# Reshaping a Minibinder for an SKP1 POZ Domain-Containing Protein, Variant by Variant

The target is the SKP1 component POZ domain-containing protein from Trichogramma.

Target sequence: MIIHLKSSDGVIFDLDLSIAKRSGMIKTMIESLGEDYLDEALPLIKIKSNVLKKVIEFATHYKNTPIKEDGESRQITEWDKNFLKIDLETLLDLTDIANYLDMKDLLDYATDAVSKWFAGKSPDAMKEASISFDPNQSKDSSSSTSPASR

Starting design: EEITLDEAMELIIKRFSKRPFRKLLRKVKKEAKEMANNGEDEEMIEVLETVADVLEELIEALQ

Predicted complex (target, then binder):
Amino acid sequence: MIIHLKSSDGVIFDLDLSIAKRSGMIKTMIESLGEDYLDEALPLIKIKSNVLKKVIEFATHYKNTPIKEDGESRQITEWDKNFLKIDLETLLDLTDIANYLDMKDLLDYATDAVSKWFAGKSPDAMKEASISFDPNQSKDSSSSTSPASR
Amino acid sequence: EEITLDEAMELIIKRFSKRPFRKLLRKVKKEAKEMANNGEDEEMIEVLETVADVLEELIEALQ
Repeated sequence: MIIHLKSSDGVIFDLDLSIAKRSGMIKTMIESLGEDYLDEALPLIKIKSNVLKKVIEFATHYKNTPIKEDGESRQITEWDKNFLKIDLETLLDLTDIANYLDMKDLLDYATDAVSKWFAGKSPDAMKEASISFDPNQSKDSSSSTSPASR
Repeated sequence: EEITLDEAMELIIKRFSKRPFRKLLRKVKKEAKEMANNGEDEEMIEVLETVADVLEELIEALQ
């Protein structure tokens, strides 16, 4: 059975019901509403099409793999590494949306990829970035050329 | 152009709800601990520990 998911920017994605149910949120919604609701596109108002595409790609790739419990992880494969080699903004959106959709494996892999993104940064970049909390919170300095001691 | 750590943290604050934010903190701490246990690159461990400290401070400030 094919269902229709509509992104926040209006793009409709068609996918098999069993793949969509890998999202705990979508599974619960479908089970509560019944299959009569599935004739219409299900609007996902929090999810832009670029992120929804990645969600569907992940769920499709793992369609035959048992869903793991929260806090458990399987070994990251080469497919996972390539799947998560995306721009940081998309990766962060995907991470937050994985939590919203209750996709524990995706959330786990995406947060791991974010942590590894930080592992690729040099210590010199950290010193320049001024990432300490500003207790005054009156301003965030834009990242400009490194001024001496400012 | 390369995204700085400060810019990355700003993006995370704007995008993450509280649960992903805390999960990221846990992942960063776990990665740093595992690298230290394996005797891996000390510079990368220092980056992760600094990021964890910043994340903890930001989580506390947002409560």

Everything below, structures and outcomes alike, was computed; no assay was run, so whether any of these designs really binds is unknown.

## 1. p.Lys27Asn

The starting design served as the first reference, and every mutation here was made in the binder. Lys27, on the binder's second helix, packed against the target's Asp108, Thr111 and Asp112 and formed a salt bridge with Asp108. The mutation p.Lys27Asn replaced this long, positively charged side chain with a short, neutral one.

Predicted affinity was about the same, so the reference stayed as it was. Asn27 made only slight contact with the target's Thr111, Asp112 and Ser115. Elsewhere, the binder's Arg19 gained a hydrogen bond to the target's Asn99, which may have offset part of the lost salt bridge.

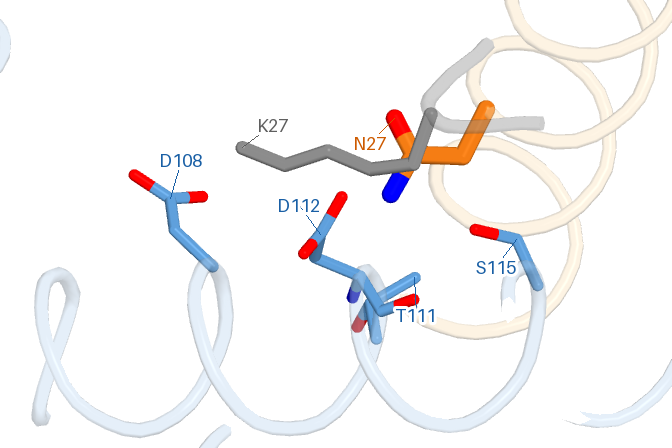
Close-up of p.Lys27Asn, with the old side chain in gray, the new one in orange and the target's Asp108, Thr111, Asp112 and Ser115 in blue. Each close-up shows one of several predicted models, with close polar atoms joined by dashes; the text counts only contacts that most of the models share.

## 2. p.Ile12Val and p.Glu31Ala

This variant trimmed two helical side chains of the binder. Ile12, on the first helix, packed against the target's Leu92 and Phe118. Glu31, on the second, formed a salt bridge with the target's Lys116, although it also sat near Asp112, which carries the same negative charge.

The variant far underperformed the reference in silico and was not carried forward. The model gave no reliable placement for either new side chain, so there are no new contacts to interpret. Lost nonpolar bulk at position 12 and a lost charge pair at position 31 are both plausible causes, but the pair cannot be separated.

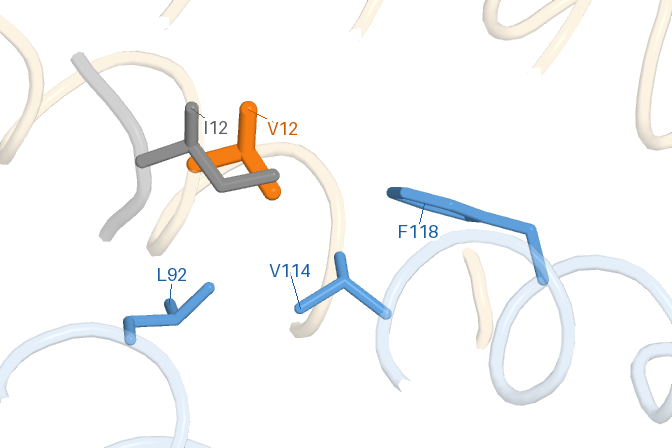
Close-up of p.Ile12Val laid onto the earlier design's pose, with the target's Leu92, Val114 and Phe118.

## 3. p.Pro20Ala and p.Lys27Asn

The Lys27 mutation returned, now with a partner. In the reference, still the starting design, Pro20 on the binder's second helix packed against the target's Asn99, while Lys27 had its salt bridge with Asp108.

This variant was predicted to bind worse, and the reference did not change. Ala20 made only light contact with the target's Asn99 and Thr111. Asn27 was better engaged than before: its side chain hydrogen-bonded to Thr111 and to the backbone of Asp108. Because p.Lys27Asn alone had made little difference, the smaller residue at position 20 is the likelier source of the drop, though an interplay between the two remains possible.

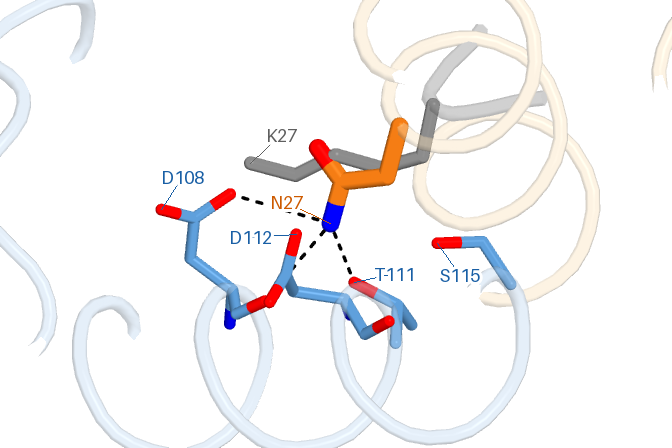
Close-up of p.Lys27Asn in this variant, with the target's Asp108, Thr111, Asp112 and Ser115.

## 4. p.Arg15Lys and p.Phe16Leu

These neighboring mutations lay at the end of the binder's first helix and in the loop after it. Arg15 packed against the target's Glu89 and Leu92 and formed salt bridges with Glu89 and Asp93. Phe16 packed against Leu92 and Thr95.

The variant outperformed the reference in silico, and both mutations were carried forward. Lys15 kept both salt bridges and also packed against Asp93; Leu16 kept its two partners and added Asp96. The new pair thus preserved the positive charge and the nonpolar contact that this patch seems to suit. Which mutation helped more is unknown.

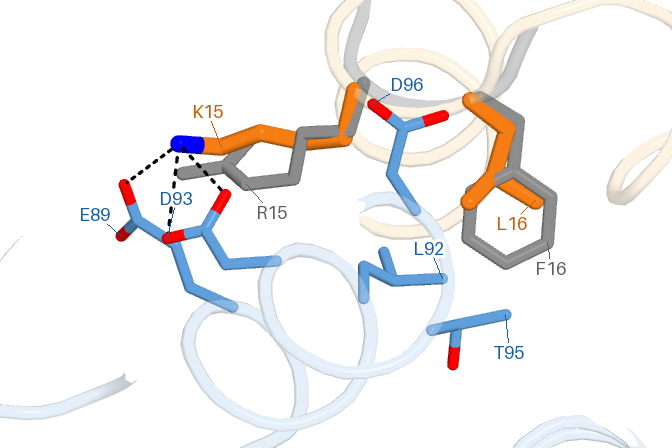
Close-up of p.Arg15Lys and p.Phe16Leu, with the target's Glu89, Leu92, Asp93, Thr95 and Asp96.

## 5. p.Leu24Ile and p.Val28Lys

Both positions lie on the binder's second helix. Leu24 packed against the target's Val114 and Ser115, and Val28 packed against Ser115. One mutation changed only the shape of a nonpolar side chain; the other introduced a positive charge.

Predicted affinity fell far below that of the reference, which was retained. Locally the contacts looked sound: Ile24 added Thr111, and the Lys28 side chain hydrogen-bonded to the backbone of Ser115. However, the binder's Glu31 lost its salt bridge with the target's Lys116. Lys28 may have competed for Glu31's negative charge, but the variant does not show which mutation did the damage.

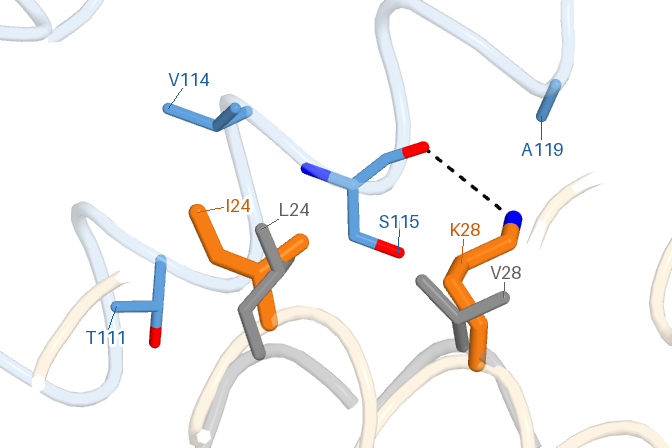
Close-up of p.Leu24Ile and p.Val28Lys, with the target's Thr111, Val114, Ser115 and Ala119.

## 6. p.Leu5Ile and p.Asn38Arg

Leu5, on the binder's first helix, packed against the target's Phe118, Met126 and Ala129. Asn38, at the far end of the second helix, had no steady contact with the target.

This variant was predicted to bind better and became the new reference, with both mutations kept. Ile5 released Phe118 but packed against Lys121 and Ala125 as well as Met126 and Ala129. Arg38 still touched nothing steadily. The branched Ile5 may have suited this nonpolar pocket, yet a contribution from Arg38 cannot be excluded.

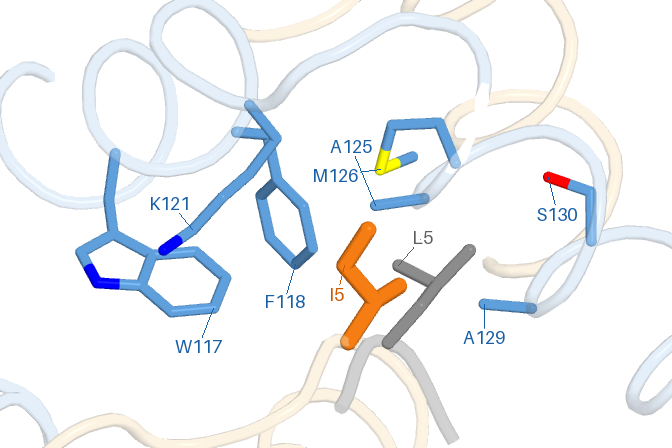
Close-up of p.Leu5Ile, with the target's Trp117, Phe118, Lys121, Ala125, Met126, Ala129 and Ser130.

## 7. p.Met44Asp

Met44, on the binder's third helix, packed against the target's Pro123 in the current reference. Here a long nonpolar side chain gave way to a short, negatively charged one.

Predicted affinity rose, and Asp44 entered the reference. It did so despite a thinner contact: Asp44 only grazed Pro123. The contacts therefore do not explain the gain. One possibility is that this spot lies at the edge of the interface, where a charged side chain can stay in water.

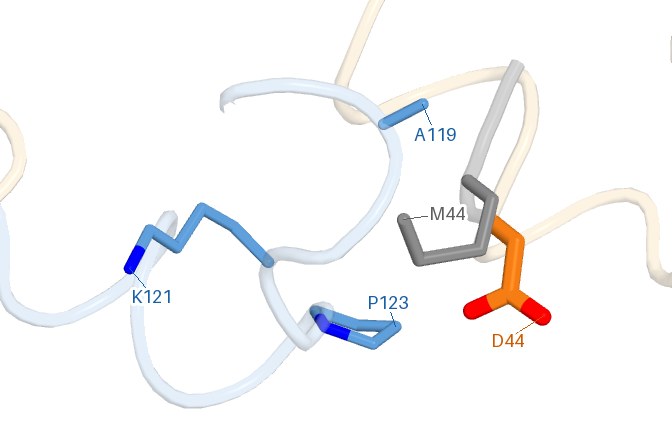
Close-up of p.Met44Asp, with the target's Ala119, Lys121 and Pro123.

## 8. p.Glu1Ser

Glu1 opened the binder chain in a loop and had no steady contact with the target. The mutation removed its negative charge and left a small polar side chain.

The variant outperformed the reference in silico, so Ser1 was carried forward. It too made no steady contact with the target, and no other contact change was seen. Nothing at the interface accounts for the improvement, and its cause remains open.

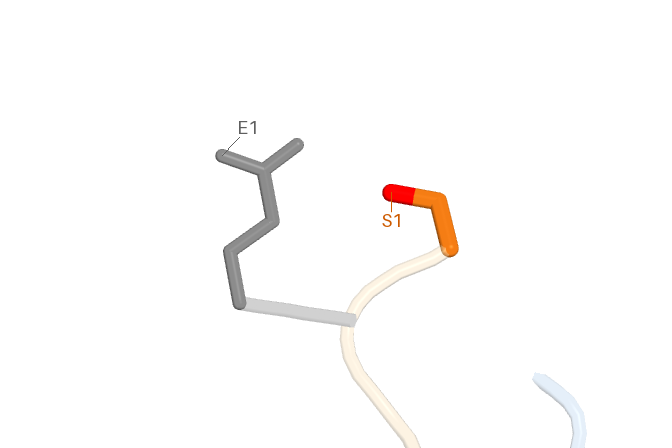
Close-up of p.Glu1Ser, the old binder laid onto the new pose, with no target residue close enough to be drawn.

## 9. p.Glu43Val and p.Leu48Tyr

Both mutations fell on the binder's third helix. Glu43 packed against the target's Pro123, and Leu48 packed against Phe118 and Ala119. Valine removed a charge, while tyrosine brought a larger ring with a polar hydroxyl.

This variant was predicted to bind far worse, and the reference was kept. Val43 still packed against Pro123. Tyr48, by contrast, lost both nonpolar partners, and its side chain hydrogen-bonded to the backbone of Ser115 instead. The likeliest reason is that lost nonpolar contact at position 48, although p.Glu43Val was not tested alone.

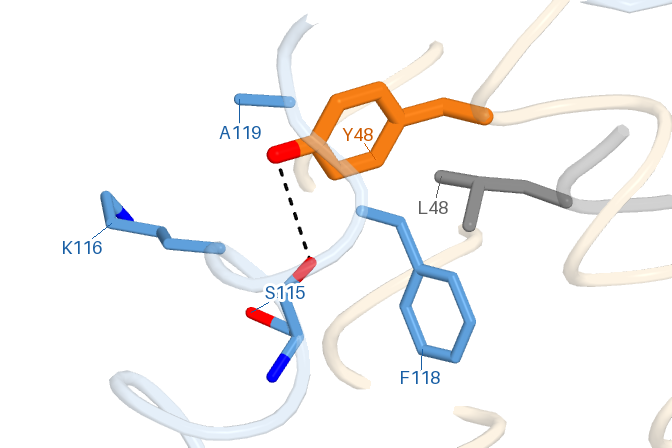
Close-up of p.Leu48Tyr, with the target's Ser115, Lys116, Phe118 and Ala119.

## 10. p.Ile3Arg and p.Leu48Ala

Ile3, in the loop before the binder's first helix, packed against the target's Leu88 and Trp117. Leu48 again started from its contacts with Phe118 and Ala119. One mutation added a positive charge, and the other removed most of a side chain.

Predicted affinity was far lower than the reference's, and neither mutation was kept. Arg3 formed salt bridges with the target's Asp87 and Glu89 and still packed against Leu88, but it lost Trp117. Ala48 had no steady target contact. The new charge pairs evidently did not make up for the nonpolar contact lost at the two positions, whose shares cannot be told apart.

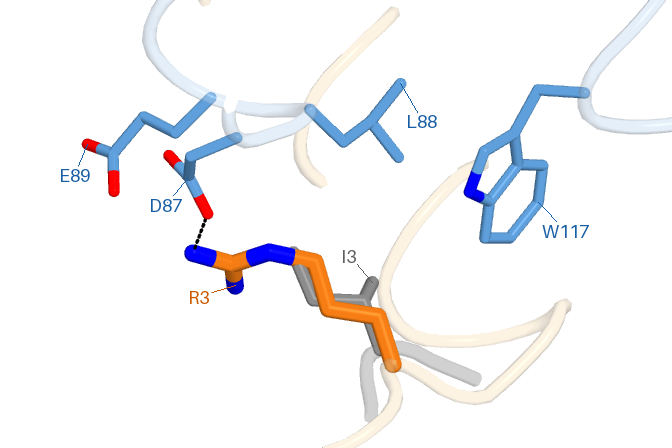
Close-up of p.Ile3Arg, with the target's Asp87, Leu88, Glu89 and Trp117.

## 11. p.Ile3Met

Position 3 was changed again, this time alone. Ile3 packed against the target's Leu88 and Trp117, and methionine offered a longer, more flexible side chain that was still nonpolar.

The variant performed about as well as the reference in silico, which stayed in place. Met3 packed against the same two residues, and the binder's Leu11 gained contact with the target's Leu92. Keeping the nonpolar character probably explains why so little changed.

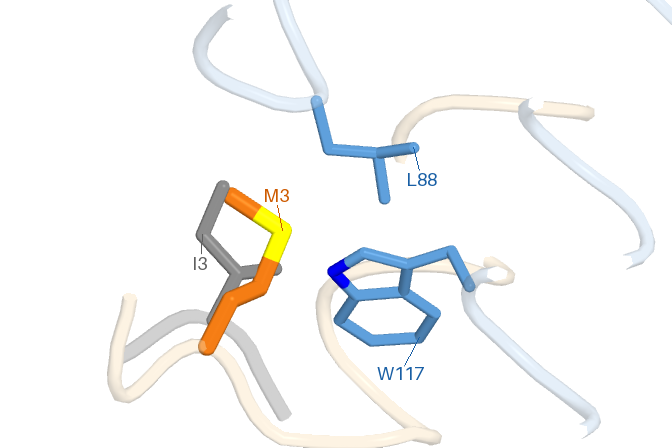
Close-up of p.Ile3Met, with the target's Leu88 and Trp117.

## 12. p.Glu31Trp

Glu31, on the binder's second helix, still formed its salt bridge with the target's Lys116, with the like-charged Asp112 nearby. This single mutation exchanged the negative charge for a large aromatic ring.

The variant far underperformed the reference in silico and was set aside. Trp31 packed against Lys116 and hydrogen-bonded to Ser115, but the salt bridge was gone. Two contacts elsewhere also disappeared: the binder's Ile5 with Ala125, and its Lys27 with Asp108. The lost charge pair is the likeliest reason, and the ring's bulk may have added to it.

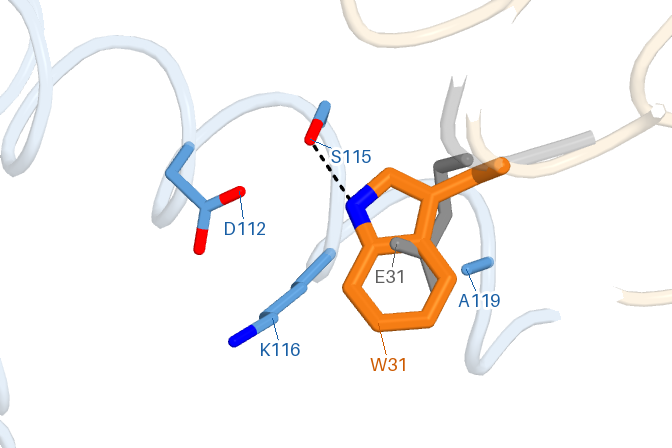
Close-up of p.Glu31Trp, with the target's Asp112, Ser115, Lys116 and Ala119.

## 13. p.Thr50Gln

Thr50, on the binder's third helix, packed against the target's Met126. Glutamine kept the position polar and uncharged but made the side chain longer.

Predicted affinity was essentially level with the reference, which did not change. Gln50 left Met126 and packed against the target's Phe133. One modest contact replaced another, which may be why the prediction hardly moved.

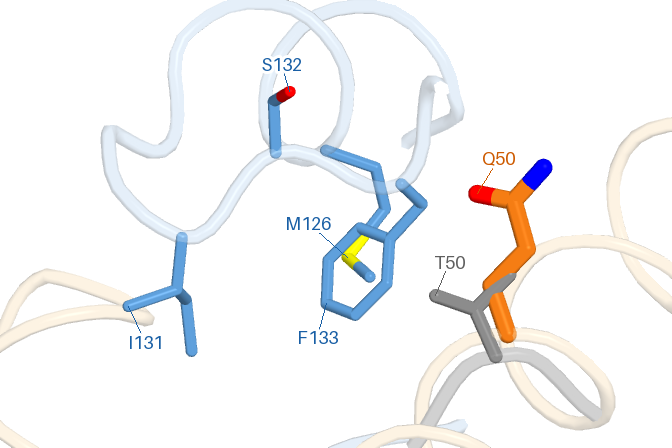
Close-up of p.Thr50Gln, with the target's Met126, Ile131, Ser132 and Phe133.

## 14. p.Thr50Met and p.Val51Tyr

Two neighbors on the binder's third helix changed together. Thr50 packed against the target's Met126, and Val51 against Phe118. Both replacements were larger.

The variant was predicted to bind about as well as the reference, and no change was carried forward. Met50 had no steady target contact, whereas Tyr51 kept Phe118 and added Lys121. The binder's Ile5 moved from Ala125 and Met126 to Trp117 and Phe118. Gains and losses may have roughly balanced.

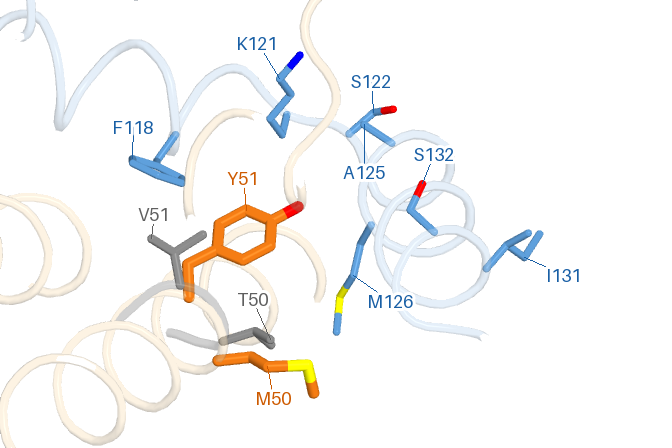
Close-up of p.Val51Tyr and p.Thr50Met, with the target's Phe118, Lys121, Ser122, Ala125, Met126, Ile131 and Ser132.

## 15. p.Leu16Glu

Leu16, in the loop after the binder's first helix, packed against the target's Leu92, Thr95 and Asp96. The mutation put a negative charge in its place.

Predicted affinity fell far below the reference, and Leu16 was retained. The modelled binder shifted on the target, and Glu16 formed a salt bridge with the target's Lys46, away from its former partners. A negative charge was probably unwelcome beside the acidic Asp93 and Asp96, and the nonpolar contact with Leu92 was lost as well.

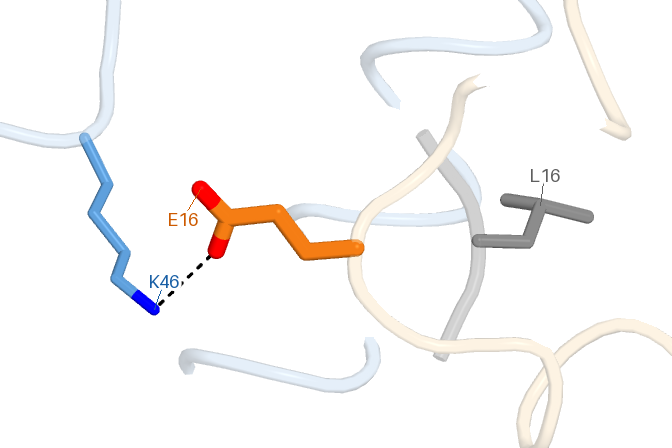
Close-up of p.Leu16Glu, the old binder laid onto the new pose, with the target's Lys46.

## 16. p.Lys15Arg and p.Leu16Tyr

Lys15 packed against the target's Glu89, Leu92 and Asp93, with salt bridges to both acids. Leu16 packed against Leu92, Thr95 and Asp96. Arginine restored the starting residue at position 15, while tyrosine was new at position 16.

This variant was predicted to bind far worse than the reference, which stood. Neither new side chain could be placed reliably, so the contacts offer no explanation. Charge at position 15 is an unlikely culprit, since Arg15 had made the same salt bridges in the starting design. Suspicion falls on Tyr16, but no variant isolated it.

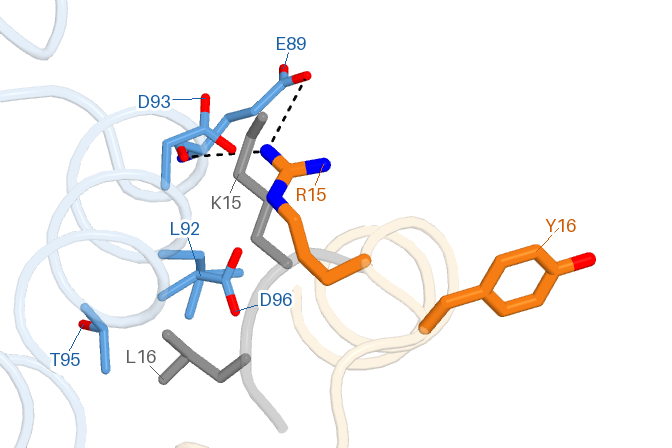
Close-up of p.Lys15Arg and p.Leu16Tyr, with the target's Glu89, Leu92, Asp93, Thr95 and Asp96.

## 17. p.Lys23Met and p.Lys27Glu

Both lysines sat on the binder's second helix and formed salt bridges with the target's Asp108. Lys23 also packed against Leu107 and Thr111, and Lys27 against Thr111 and Asp112. The variant removed one positive charge and reversed the other.

Predicted affinity stayed about level, and the reference was unchanged. Met23 kept only Leu107. Glu27 packed against Thr111 and Asp112, the latter a like charge. Arg19 gained a hydrogen bond to the target's Asn99, which may have softened the loss, but the contacts do not fully explain such tolerance.

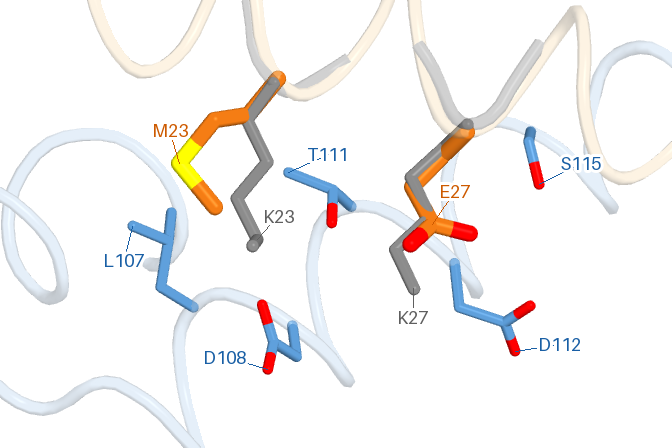
Close-up of p.Lys27Glu and p.Lys23Met, with the target's Leu107, Asp108, Thr111, Asp112 and Ser115.

## 18. p.Lys27Arg

Lys27 started from the same contacts: the target's Asp108, Thr111 and Asp112, with a salt bridge to Asp108. Arginine kept the positive charge on a larger side chain.

The variant matched the reference closely in silico and did not replace it. Arg27 exchanged the salt bridge with Asp108 for one with Asp112, but it also came near the like-charged Lys116. The swap of one acidic partner for another probably left little net effect.

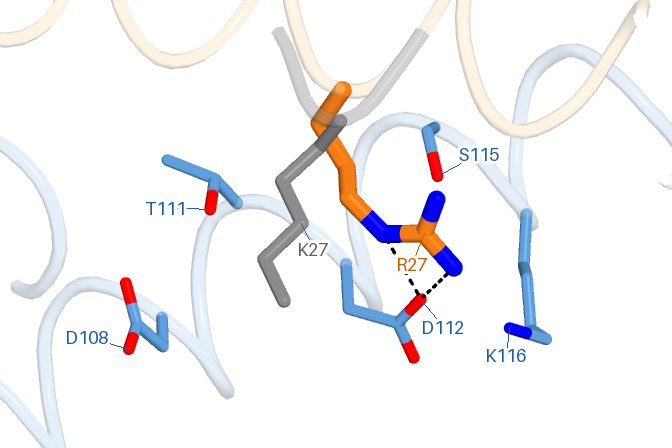
Close-up of p.Lys27Arg, with the target's Asp108, Thr111, Asp112, Ser115 and Lys116.

## 19. p.Thr50Asn

Thr50 still packed against the target's Met126. Asparagine was another uncharged polar residue of modest size.

The variant was predicted to bind about as well as the reference, which was not replaced. Asn50 kept the contact with Met126, in line with the small chemical change.

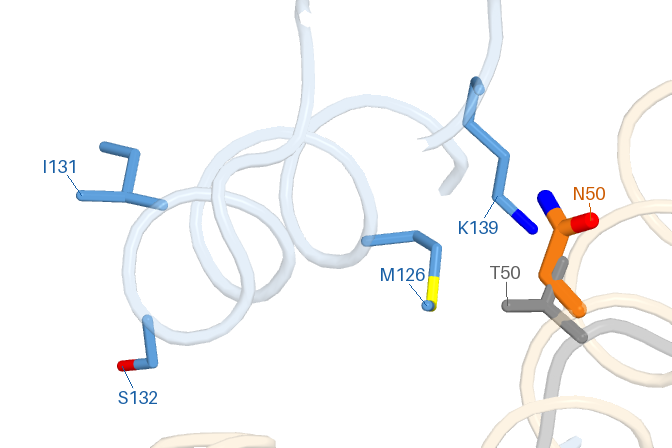
Close-up of p.Thr50Asn, with the target's Met126, Ile131, Ser132 and Lys139.

## The best design and what this target wants

The best design was the variant that added p.Glu1Ser. It also carried p.Leu5Ile, p.Arg15Lys, p.Phe16Leu, p.Asn38Arg and p.Met44Asp, and it far outperformed the starting design in silico.

Final design: SEITIDEAMELIIKKLSKRPFRKLLRKVKKEAKEMANRGEDEEDIEVLETVADVLEELIEALQ

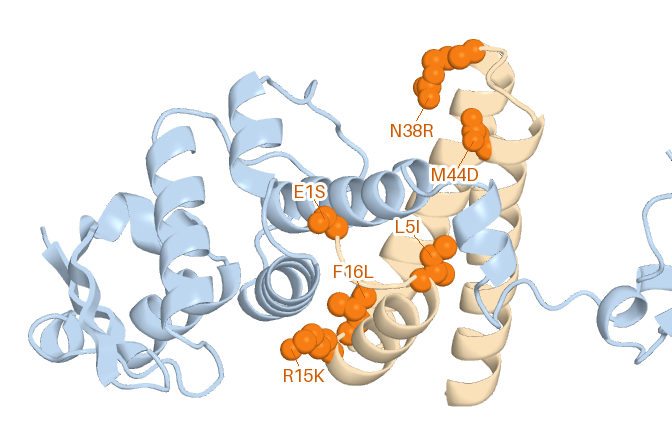
The whole final complex, with the target in pale blue, the binder in pale orange and the side chains that differ from the start as orange spheres.

The predictions favored a nonpolar core flanked by well-placed charges. At binder position 48, leucine against the target's Phe118 and Ala119 looked important: tyrosine and alanine both accompanied large losses, though each came with a second mutation. Position 3 accepted isoleucine or methionine against Leu88 and Trp117. Ile5 served well beside Met126 and Ala129, with the caveat that it arrived together with Arg38. Ile12, against Leu92 and Phe118, is best kept, on less certain evidence.

Charge mattered most clearly at position 31, where glutamate paired with the target's Lys116 and both replacements fared far worse, one of them as a single mutation. Position 15 called for a positive side chain facing Glu89 and Asp93. Next to it, position 16 favored leucine; a negative charge there is to be avoided, and tyrosine is doubtful.

Other positions were forgiving. Position 27 tolerated asparagine, arginine and, alongside Met23, glutamate, while position 50 accepted several side chains. Pro20 appeared worth keeping, and a lysine at position 28 is a risk, though it was tested only alongside Ile24. The gains from Asp44 and Ser1 show that a predicted improvement need not come from added contact, and those two are the hardest to turn into a general rule.